Side-chain changes in a nanobody against a DUF982 protein

The target was a bacterial DUF982 domain-containing protein: MDRLQFEVPVRIAPAPGLPVEEIYSVEQALDFLQNWPARRQGKIHEAAFNACFGATVDVVKTEDACRAFMTFCRVSGLLAKDMMVPGKRGGEARGLRI

The starting nanobody, numbered sequentially along its chain, was: EVQLVESGGGLVQAGGSLRLFCAASGFTSDFLYSAWLRQAPGKRREWVALIASSGFISYADSVKDRFTISRDNAKNTVSLQMNSLKPEDTAIYFCARRTSLGRILWGQGTQVTVSS

Backbone model:
């Protein structure tokens, strides 16, 4: 469903030695968030889950859900290194000129 | 064909309680999450409570500590216990449930009216 697809996938490194995962959609983000360990489910996890859930029921915009999920990934130390370094400034990796 | 049917709505005085039920009719596998949303007259629909298959539960701030969502997997139902009801809780309440295949199913809604 194109409505729930992220414009740019969120790339995560869930553990050392595991391959990078790409999260392409709200639905994939929810699957990841649902399986997140209960002991690590704090306010940022709740905010990301609620935003992504809200997108599936059309009360939150998909781009807002993506932002909440990326914040969760950043705070949780999950972002792949290429997400944390030169390509992270919005639009520059996509050819946006200033 | 799977349908969601809400029940348990009605008229109640402020401070009272109601319990809403959402049953799935027809055959289905598991639900990934289930939720209650509501829409008051002239207002946008808002989410109220959700429960994921993992057991994760979240509530809107306006209903926290007054409402309790629960799930009965044997009966394939989700329910919403609503205590300490206030006139601002008056709305049509909708059940929404996401199947393992990724579809969102919606009920037709049940009216809850809280009189002062």
């Amino acid at each position: 469903m194109d409505r729930l697809q992220f414009e740019v996938p969120v790339r995560i490194a869930p553990a050392p030695g595991l391959p990078v995962e790409e999260i392409y959609s709200v639905e994939q983000a929810l699957d990841f968030l649902q399986n997140w360990p209960a002991r690590r489910q704090g306010k940022i996890h709740e905010a990301a889950f609620n935003a992504c859930f809200g997108a599936t029921v059309d009360v939150v915009k998909t781009e807002d859900a993506c932002r909440a999920f990326m914040t969760f990934c950043r705070v949780s130390g999950l972002l792949a290194k290429d997400m944390m370094v030169p390509g992270k400034r919005g639009g520059e990796a996509r050819g946006l000129r200033i | 064909e799977v349908q969601l049917v809400e029940s348990g709505g009605g008229l109640v005085q402020a401070g009272g309680s109601l319990r809403l039920f959402c049953a799935a009719s027809g055959f289905t596998s598991d639900f990934l999450y289930s939720a209650w949303l509501r829409q008051a007259p002239g207002k946008r629909r808002e989410w109220v409570a959700l429960i994921a298959s993992s057991g994760f539960i979240s509530y809107a701030d306006s209903v926290k500590d007054r409402f309790t969502i629960s799930r009965d997997n044997a009966k394939n139902t989700v329910s919403l216990q609503m205590n300490s009801l206030k006139p601002e809780d008056t709305a049509i309440y909708f059940c929404a449930r996401r199947t393992s295949l990724g579809r969102i199913l919606w009920g037709q809604g049940t009216q809850v009216t809280v009189s002062s």

All structures and binding effects here were predicted from computer-built interfaces, and none was measured.

1. The first variant changed the binder's alanine 96 to aspartate, at a CDR3 position that grazed the target's Val57. This was predicted to weaken binding greatly, and the starting nanobody remained the working design. No reliable model of the complex emerged, but burying a charge beside a nonpolar valine is probably costly.

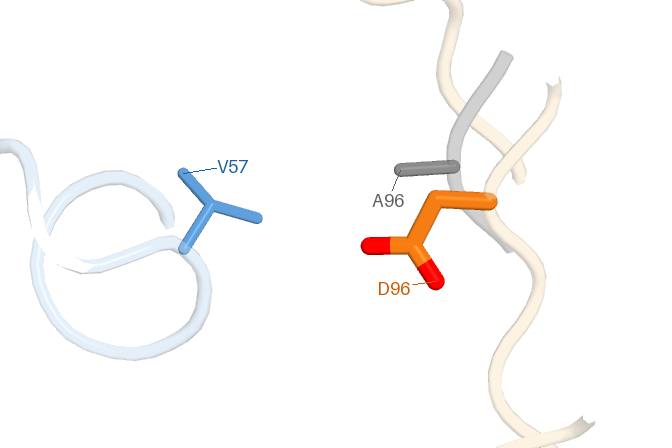
Alanine 96 to aspartate near the target's Val57, with the old side chain in gray, the new one in orange and target residues in blue. Dashes in these pictures mark polar contacts in a single prediction; a bond that most other predictions lack is treated as absent in the text.

2. Alanine 35 to arginine in CDR1 was paired with leucine 50 to glycine in CDR2. Both original residues rested against the target's Phe53, and the leucine also met its Phe49. The pair brought a large predicted loss and was dropped. The binder could not be placed with confidence. Arginine may have crowded the aromatic patch, or glycine may have left it uncovered.

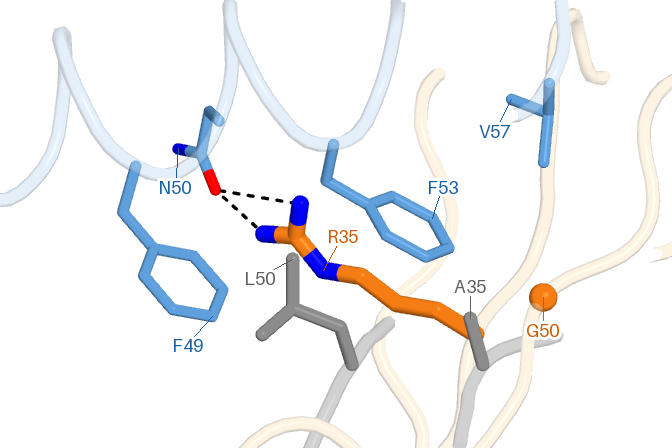
Alanine 35 to arginine and leucine 50 to glycine, with the target's Phe49, Asn50, Phe53 and Val57.

3. Two CDR2 changes came together, alanine 52 to histidine and phenylalanine 56 to valine. Both old side chains touched the target's Phe49, and the phenylalanine also lay against its His45 and Glu46. Predicted binding was much worse, so neither was kept. The binding geometry was uncertain, though added bulk at 52 and a missing ring at 56 are both plausible causes.

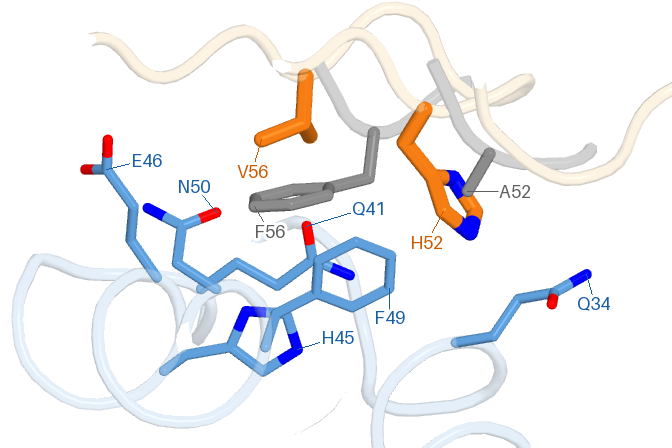
Alanine 52 to histidine and phenylalanine 56 to valine, with target residues including His45, Glu46 and Phe49.

4. In CDR3, isoleucine 104 to valine shortened a side chain that brushed the target's Thr56 and Val57. The change was predicted to strengthen binding, and this variant became the working design. Valine made the same faint contacts, so they do not explain the gain.

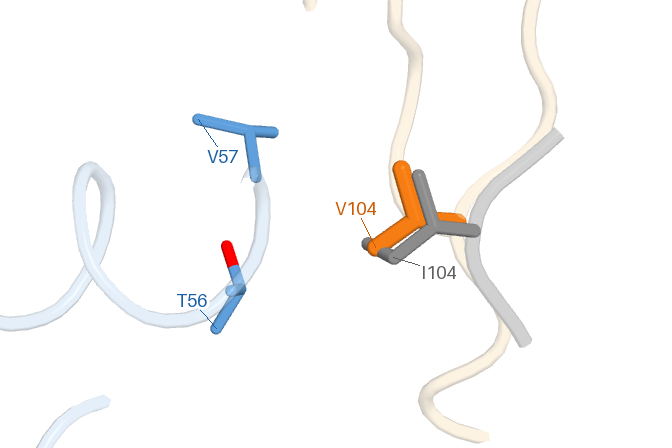
Isoleucine 104 to valine beside the target's Thr56 and Val57.

5. Arginine 98 to histidine replaced a CDR3 residue that formed a salt bridge with the target's Asp31 in the working design. Predicted binding was essentially unchanged, and arginine stayed. Histidine lay against the target's Phe53 and Thr56 and hydrogen-bonded to the threonine, while the binder's Tyr33 lost its own bond to that residue. These and other shifts nearby may have cancelled out.

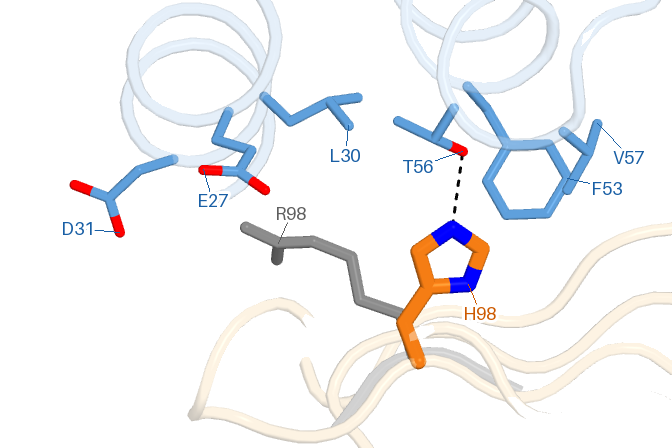
Arginine 98 to histidine, with target residues including Asp31, Phe53 and Thr56.

6. Valine 104 to leucine revisited the light contact with the target's Thr56 and Val57. A large predicted loss followed, and valine was retained. Leucine touched those residues just as lightly, but the binder's Ala52 lost contact with the target's Phe49, and its Ser53 lost a hydrogen bond to the target's Gln34. Leucine branches farther from the backbone than valine or isoleucine, a shape that may have shifted how the binder sat.

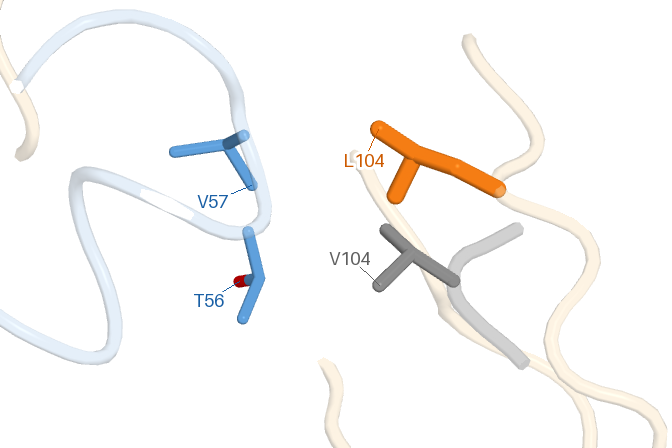
Valine 104 to leucine beside the target's Thr56 and Val57.

7. In CDR1, leucine 32 to valine altered a residue that only just reached the target's Asp31 and Gln34. It was predicted to diminish binding and was set aside. Of those two contacts, valine kept only the faint one with Gln34. Its shorter reach may have been responsible, although contacts were also gained and lost elsewhere.

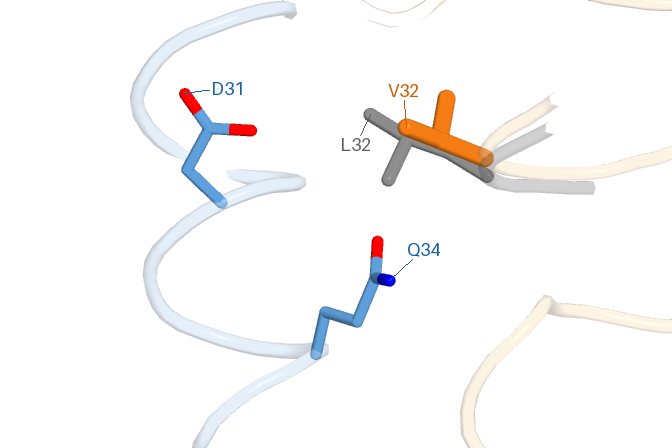
Leucine 32 to valine near the target's Asp31 and Gln34.

8. Tyrosine 33 to proline in CDR1 was combined with arginine 98 to serine. The tyrosine touched the target's Leu30 and Phe53 and hydrogen-bonded to its Thr56, while the arginine paired with its Asp31. This variant was predicted to bind far worse and was discarded. It yielded no dependable structure. Losing the ring or the charge could have mattered, as could proline's constraint on the backbone.

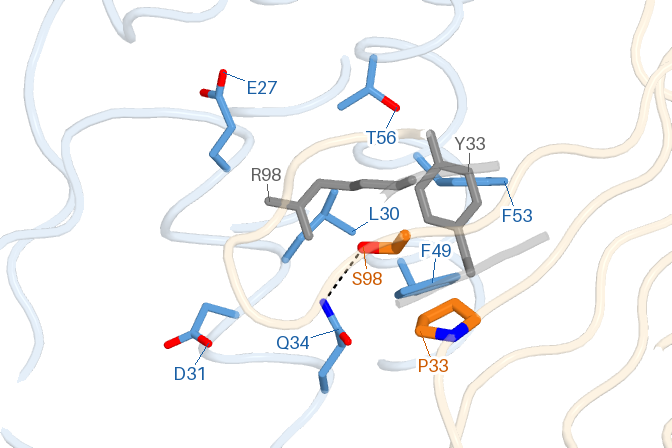
Tyrosine 33 to proline and arginine 98 to serine, with target residues including Leu30, Asp31, Phe53 and Thr56.

9. Leucine 32 to phenylalanine returned to the side chain that skimmed the target's Asp31 and Gln34. The change was predicted to boost binding and joined Val104 in the working design. The ring settled against the target's Leu30, Asp31 and Gln34, probably covering helix surface that leucine and valine could not. Even polar residues offer carbon atoms for a ring to rest on.

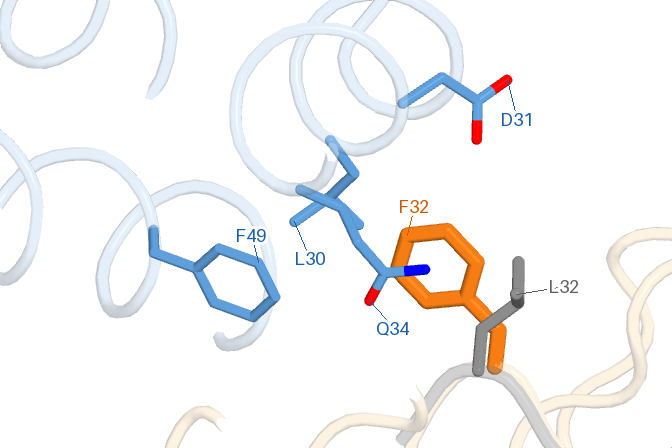
Leucine 32 to phenylalanine, with the target's Leu30, Asp31, Gln34 and Phe49.

10. Tyrosine 33 to valine replaced the residue that lay on the target's Phe53 and hydrogen-bonded to its Thr56. Predicted binding weakened sharply, so tyrosine stayed. Valine touched the target's Phe49 and Phe53 but had no hydroxyl for the bond. The binder's Trp47 also lost contact with the target's Phe53, and its Ser53 no longer bonded to the target's Gln34, suggesting that tyrosine helped seat the wider interface.

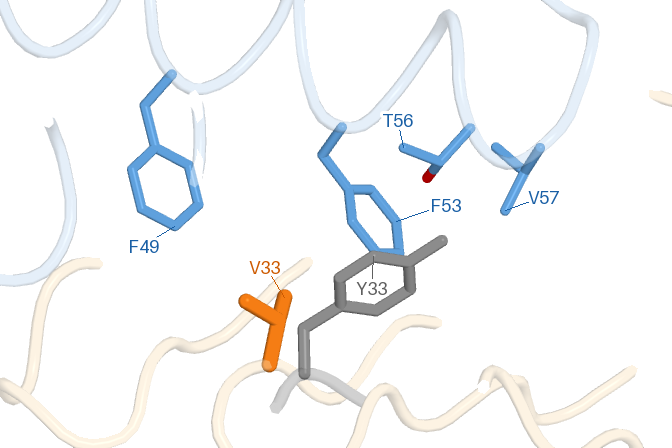
Tyrosine 33 to valine, with the target's Phe49, Phe53, Thr56 and Val57.

11. Glycine 102 to tyrosine added a side chain where CDR3 had scarcely met the target's Glu27. Predicted binding held about level, and glycine was kept. Tyrosine leaned on that glutamate and hydrogen-bonded to the target's Asp31. These contacts may only have repaid the cost of displacing water and immobilizing a large side chain.

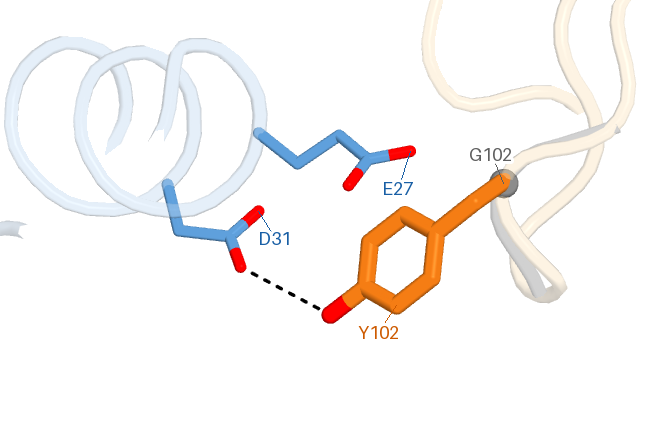
Glycine 102 to tyrosine near the target's Glu27 and Asp31.

12. Phenylalanine 32 to methionine accompanied serine 54 to aspartate in CDR2. The ring had covered the target's Leu30, Asp31 and Gln34, and the serine also rested on that glutamine. The result was a predicted loss, and the working design stood. Met32 made a backbone hydrogen bond with the glutamine, which Asp54 hardly touched. Reduced packing at either position could account for the loss.

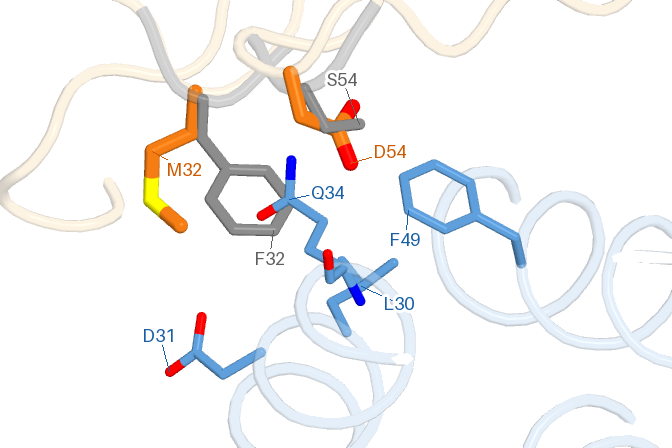
Phenylalanine 32 to methionine and serine 54 to aspartate, with the target's Leu30, Asp31, Gln34 and Phe49.

13. Tyrosine 33 to tryptophan was tried with alanine 52 to glycine. The tyrosine had engaged the target's Phe53 and Thr56, and the alanine its Phe49. Together the changes were predicted to diminish binding severely, and both were dropped. No trustworthy arrangement was found. Tryptophan may have been too bulky, or glycine may have removed useful packing and loosened the loop.

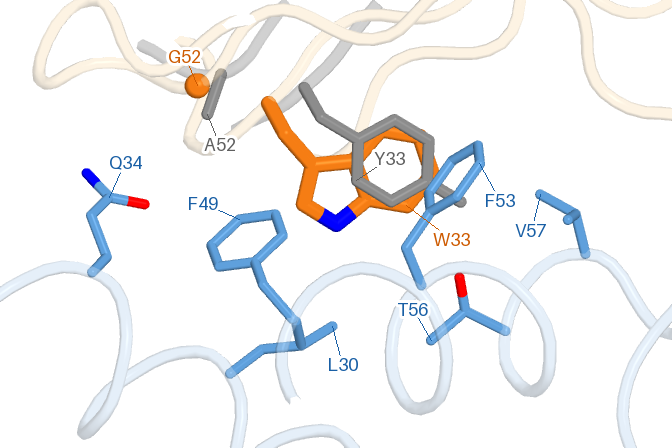
Tyrosine 33 to tryptophan and alanine 52 to glycine, with target residues including Phe49, Phe53 and Thr56.

14. Phenylalanine 32 to asparagine came with serine 53 to threonine in CDR2. The ring had spanned the target's Leu30, Asp31 and Gln34, and the serine hydrogen-bonded to that glutamine. The predicted loss was large, and neither change was carried forward. Asn32 packed against only the glutamine, and Thr53 merely brushed it, so lost packing and a lost bond were both possible causes.

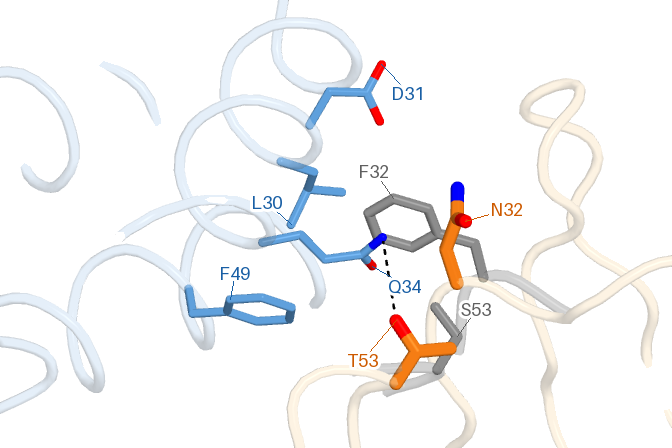
Phenylalanine 32 to asparagine and serine 53 to threonine, with the target's Leu30, Asp31, Gln34 and Phe49.

15. Serine 53 to threonine was then made alone, again replacing a hydrogen-bond partner of the target's Gln34. It was predicted to weaken binding and was not kept. Threonine made only glancing contact, perhaps because its extra methyl group turned the hydroxyl away. The loss was smaller than in the previous variant, implying that Asn32 had carried a cost of its own.

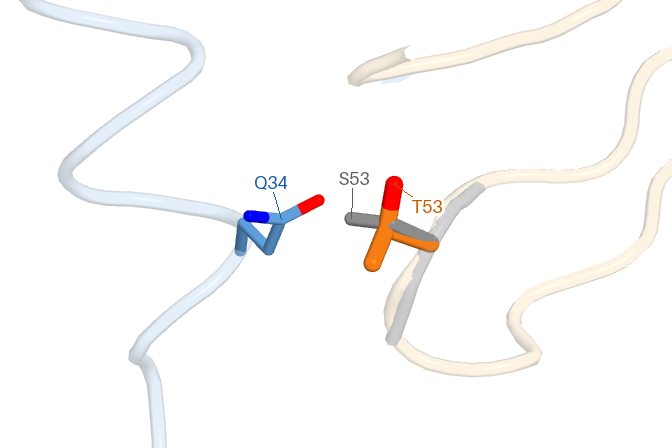
Serine 53 to threonine beside the target's Gln34.

16. Serine 53 to asparagine was paired with serine 54 to arginine. The first serine hydrogen-bonded to the target's Gln34, and the second lay against it. This variant was predicted to bind better and became the working design. Asn53 preserved the bond, while Arg54 kept the packing and added a hydrogen bond to the target's Asn35. That longer reach may have helped, but neither change was tested alone.

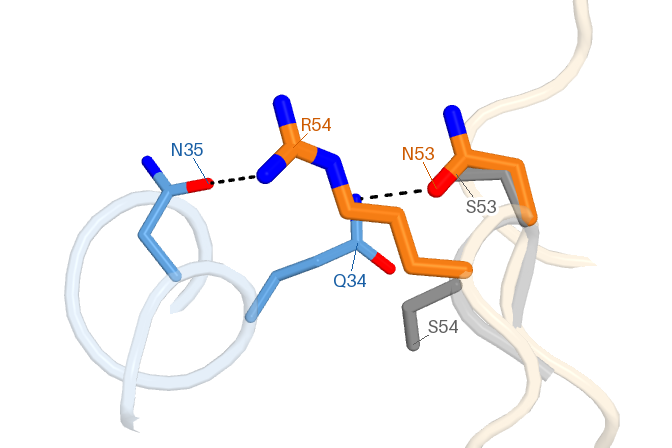
Serine 53 to asparagine and serine 54 to arginine, with the target's Gln34 and Asn35.

17. Leucine 50 to glutamine was combined with phenylalanine 56 to tyrosine. The leucine sat against the target's Phe49 and Phe53, and the phenylalanine against its His45, Glu46 and Phe49. A steep predicted loss left the working design as it was. The modelled complex was too uncertain to interpret, but both changes introduced polar groups near aromatic surface, where they may have lacked hydrogen-bond partners.

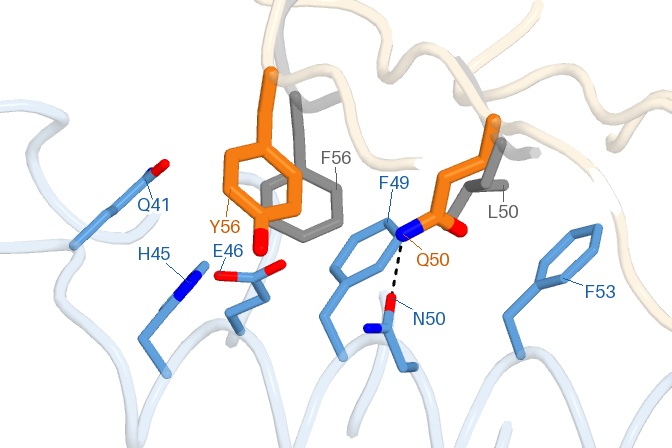
Leucine 50 to glutamine and phenylalanine 56 to tyrosine, with target residues including His45, Glu46, Phe49 and Phe53.

The best design overall was variant 16, which carried leucine 32 to phenylalanine, serine 53 to asparagine, serine 54 to arginine and isoleucine 104 to valine. It was predicted to bind far better than the starting nanobody, and its interface was modelled with confidence.

Its sequence was: EVQLVESGGGLVQAGGSLRLFCAASGFTSDFFYSAWLRQAPGKRREWVALIANRGFISYADSVKDRFTISRDNAKNTVSLQMNSLKPEDTAIYFCARRTSLGRVLWGQGTQVTVSS

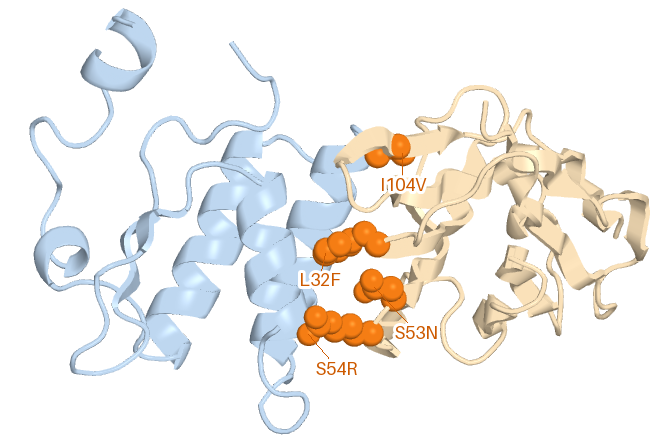
The whole final complex, with the target in pale blue, the binder in pale orange and side chains that differ from the start as orange spheres.

The predictions favored a close, largely nonpolar cover over the target's Phe49, Phe53 and Val57. The binder supplied it through Tyr33, Ala35, Leu50, Ala52 and Phe56, together with framework residues Leu37, Trp47 and Trp106. Hydrogen bonds ran from its Tyr33 to the target's Thr56, and from its Ser58 to the target's Glu46 and Asn50. Ser58 and the framework residues were never varied, so their roles rest on modelled contacts alone.

Along the target's helix from Leu30 to Asn35, the predictions favored an aromatic ring at binder position 32 and hydrogen-bonding side chains at 53 and 54, with asparagine and arginine the best pair tried. Valine was preferred at 104 despite making little contact, whereas new contacts from 98 or 102 brought no predicted gain.

The single changes to avoid in the binder, by these predictions, were aspartate at 96, leucine at 104, valine at 32 or 33, and threonine at 53. Paired changes that resized the residues covering the target's two phenylalanines, or made them more polar, all brought large predicted losses, although the share of each change remained unresolved.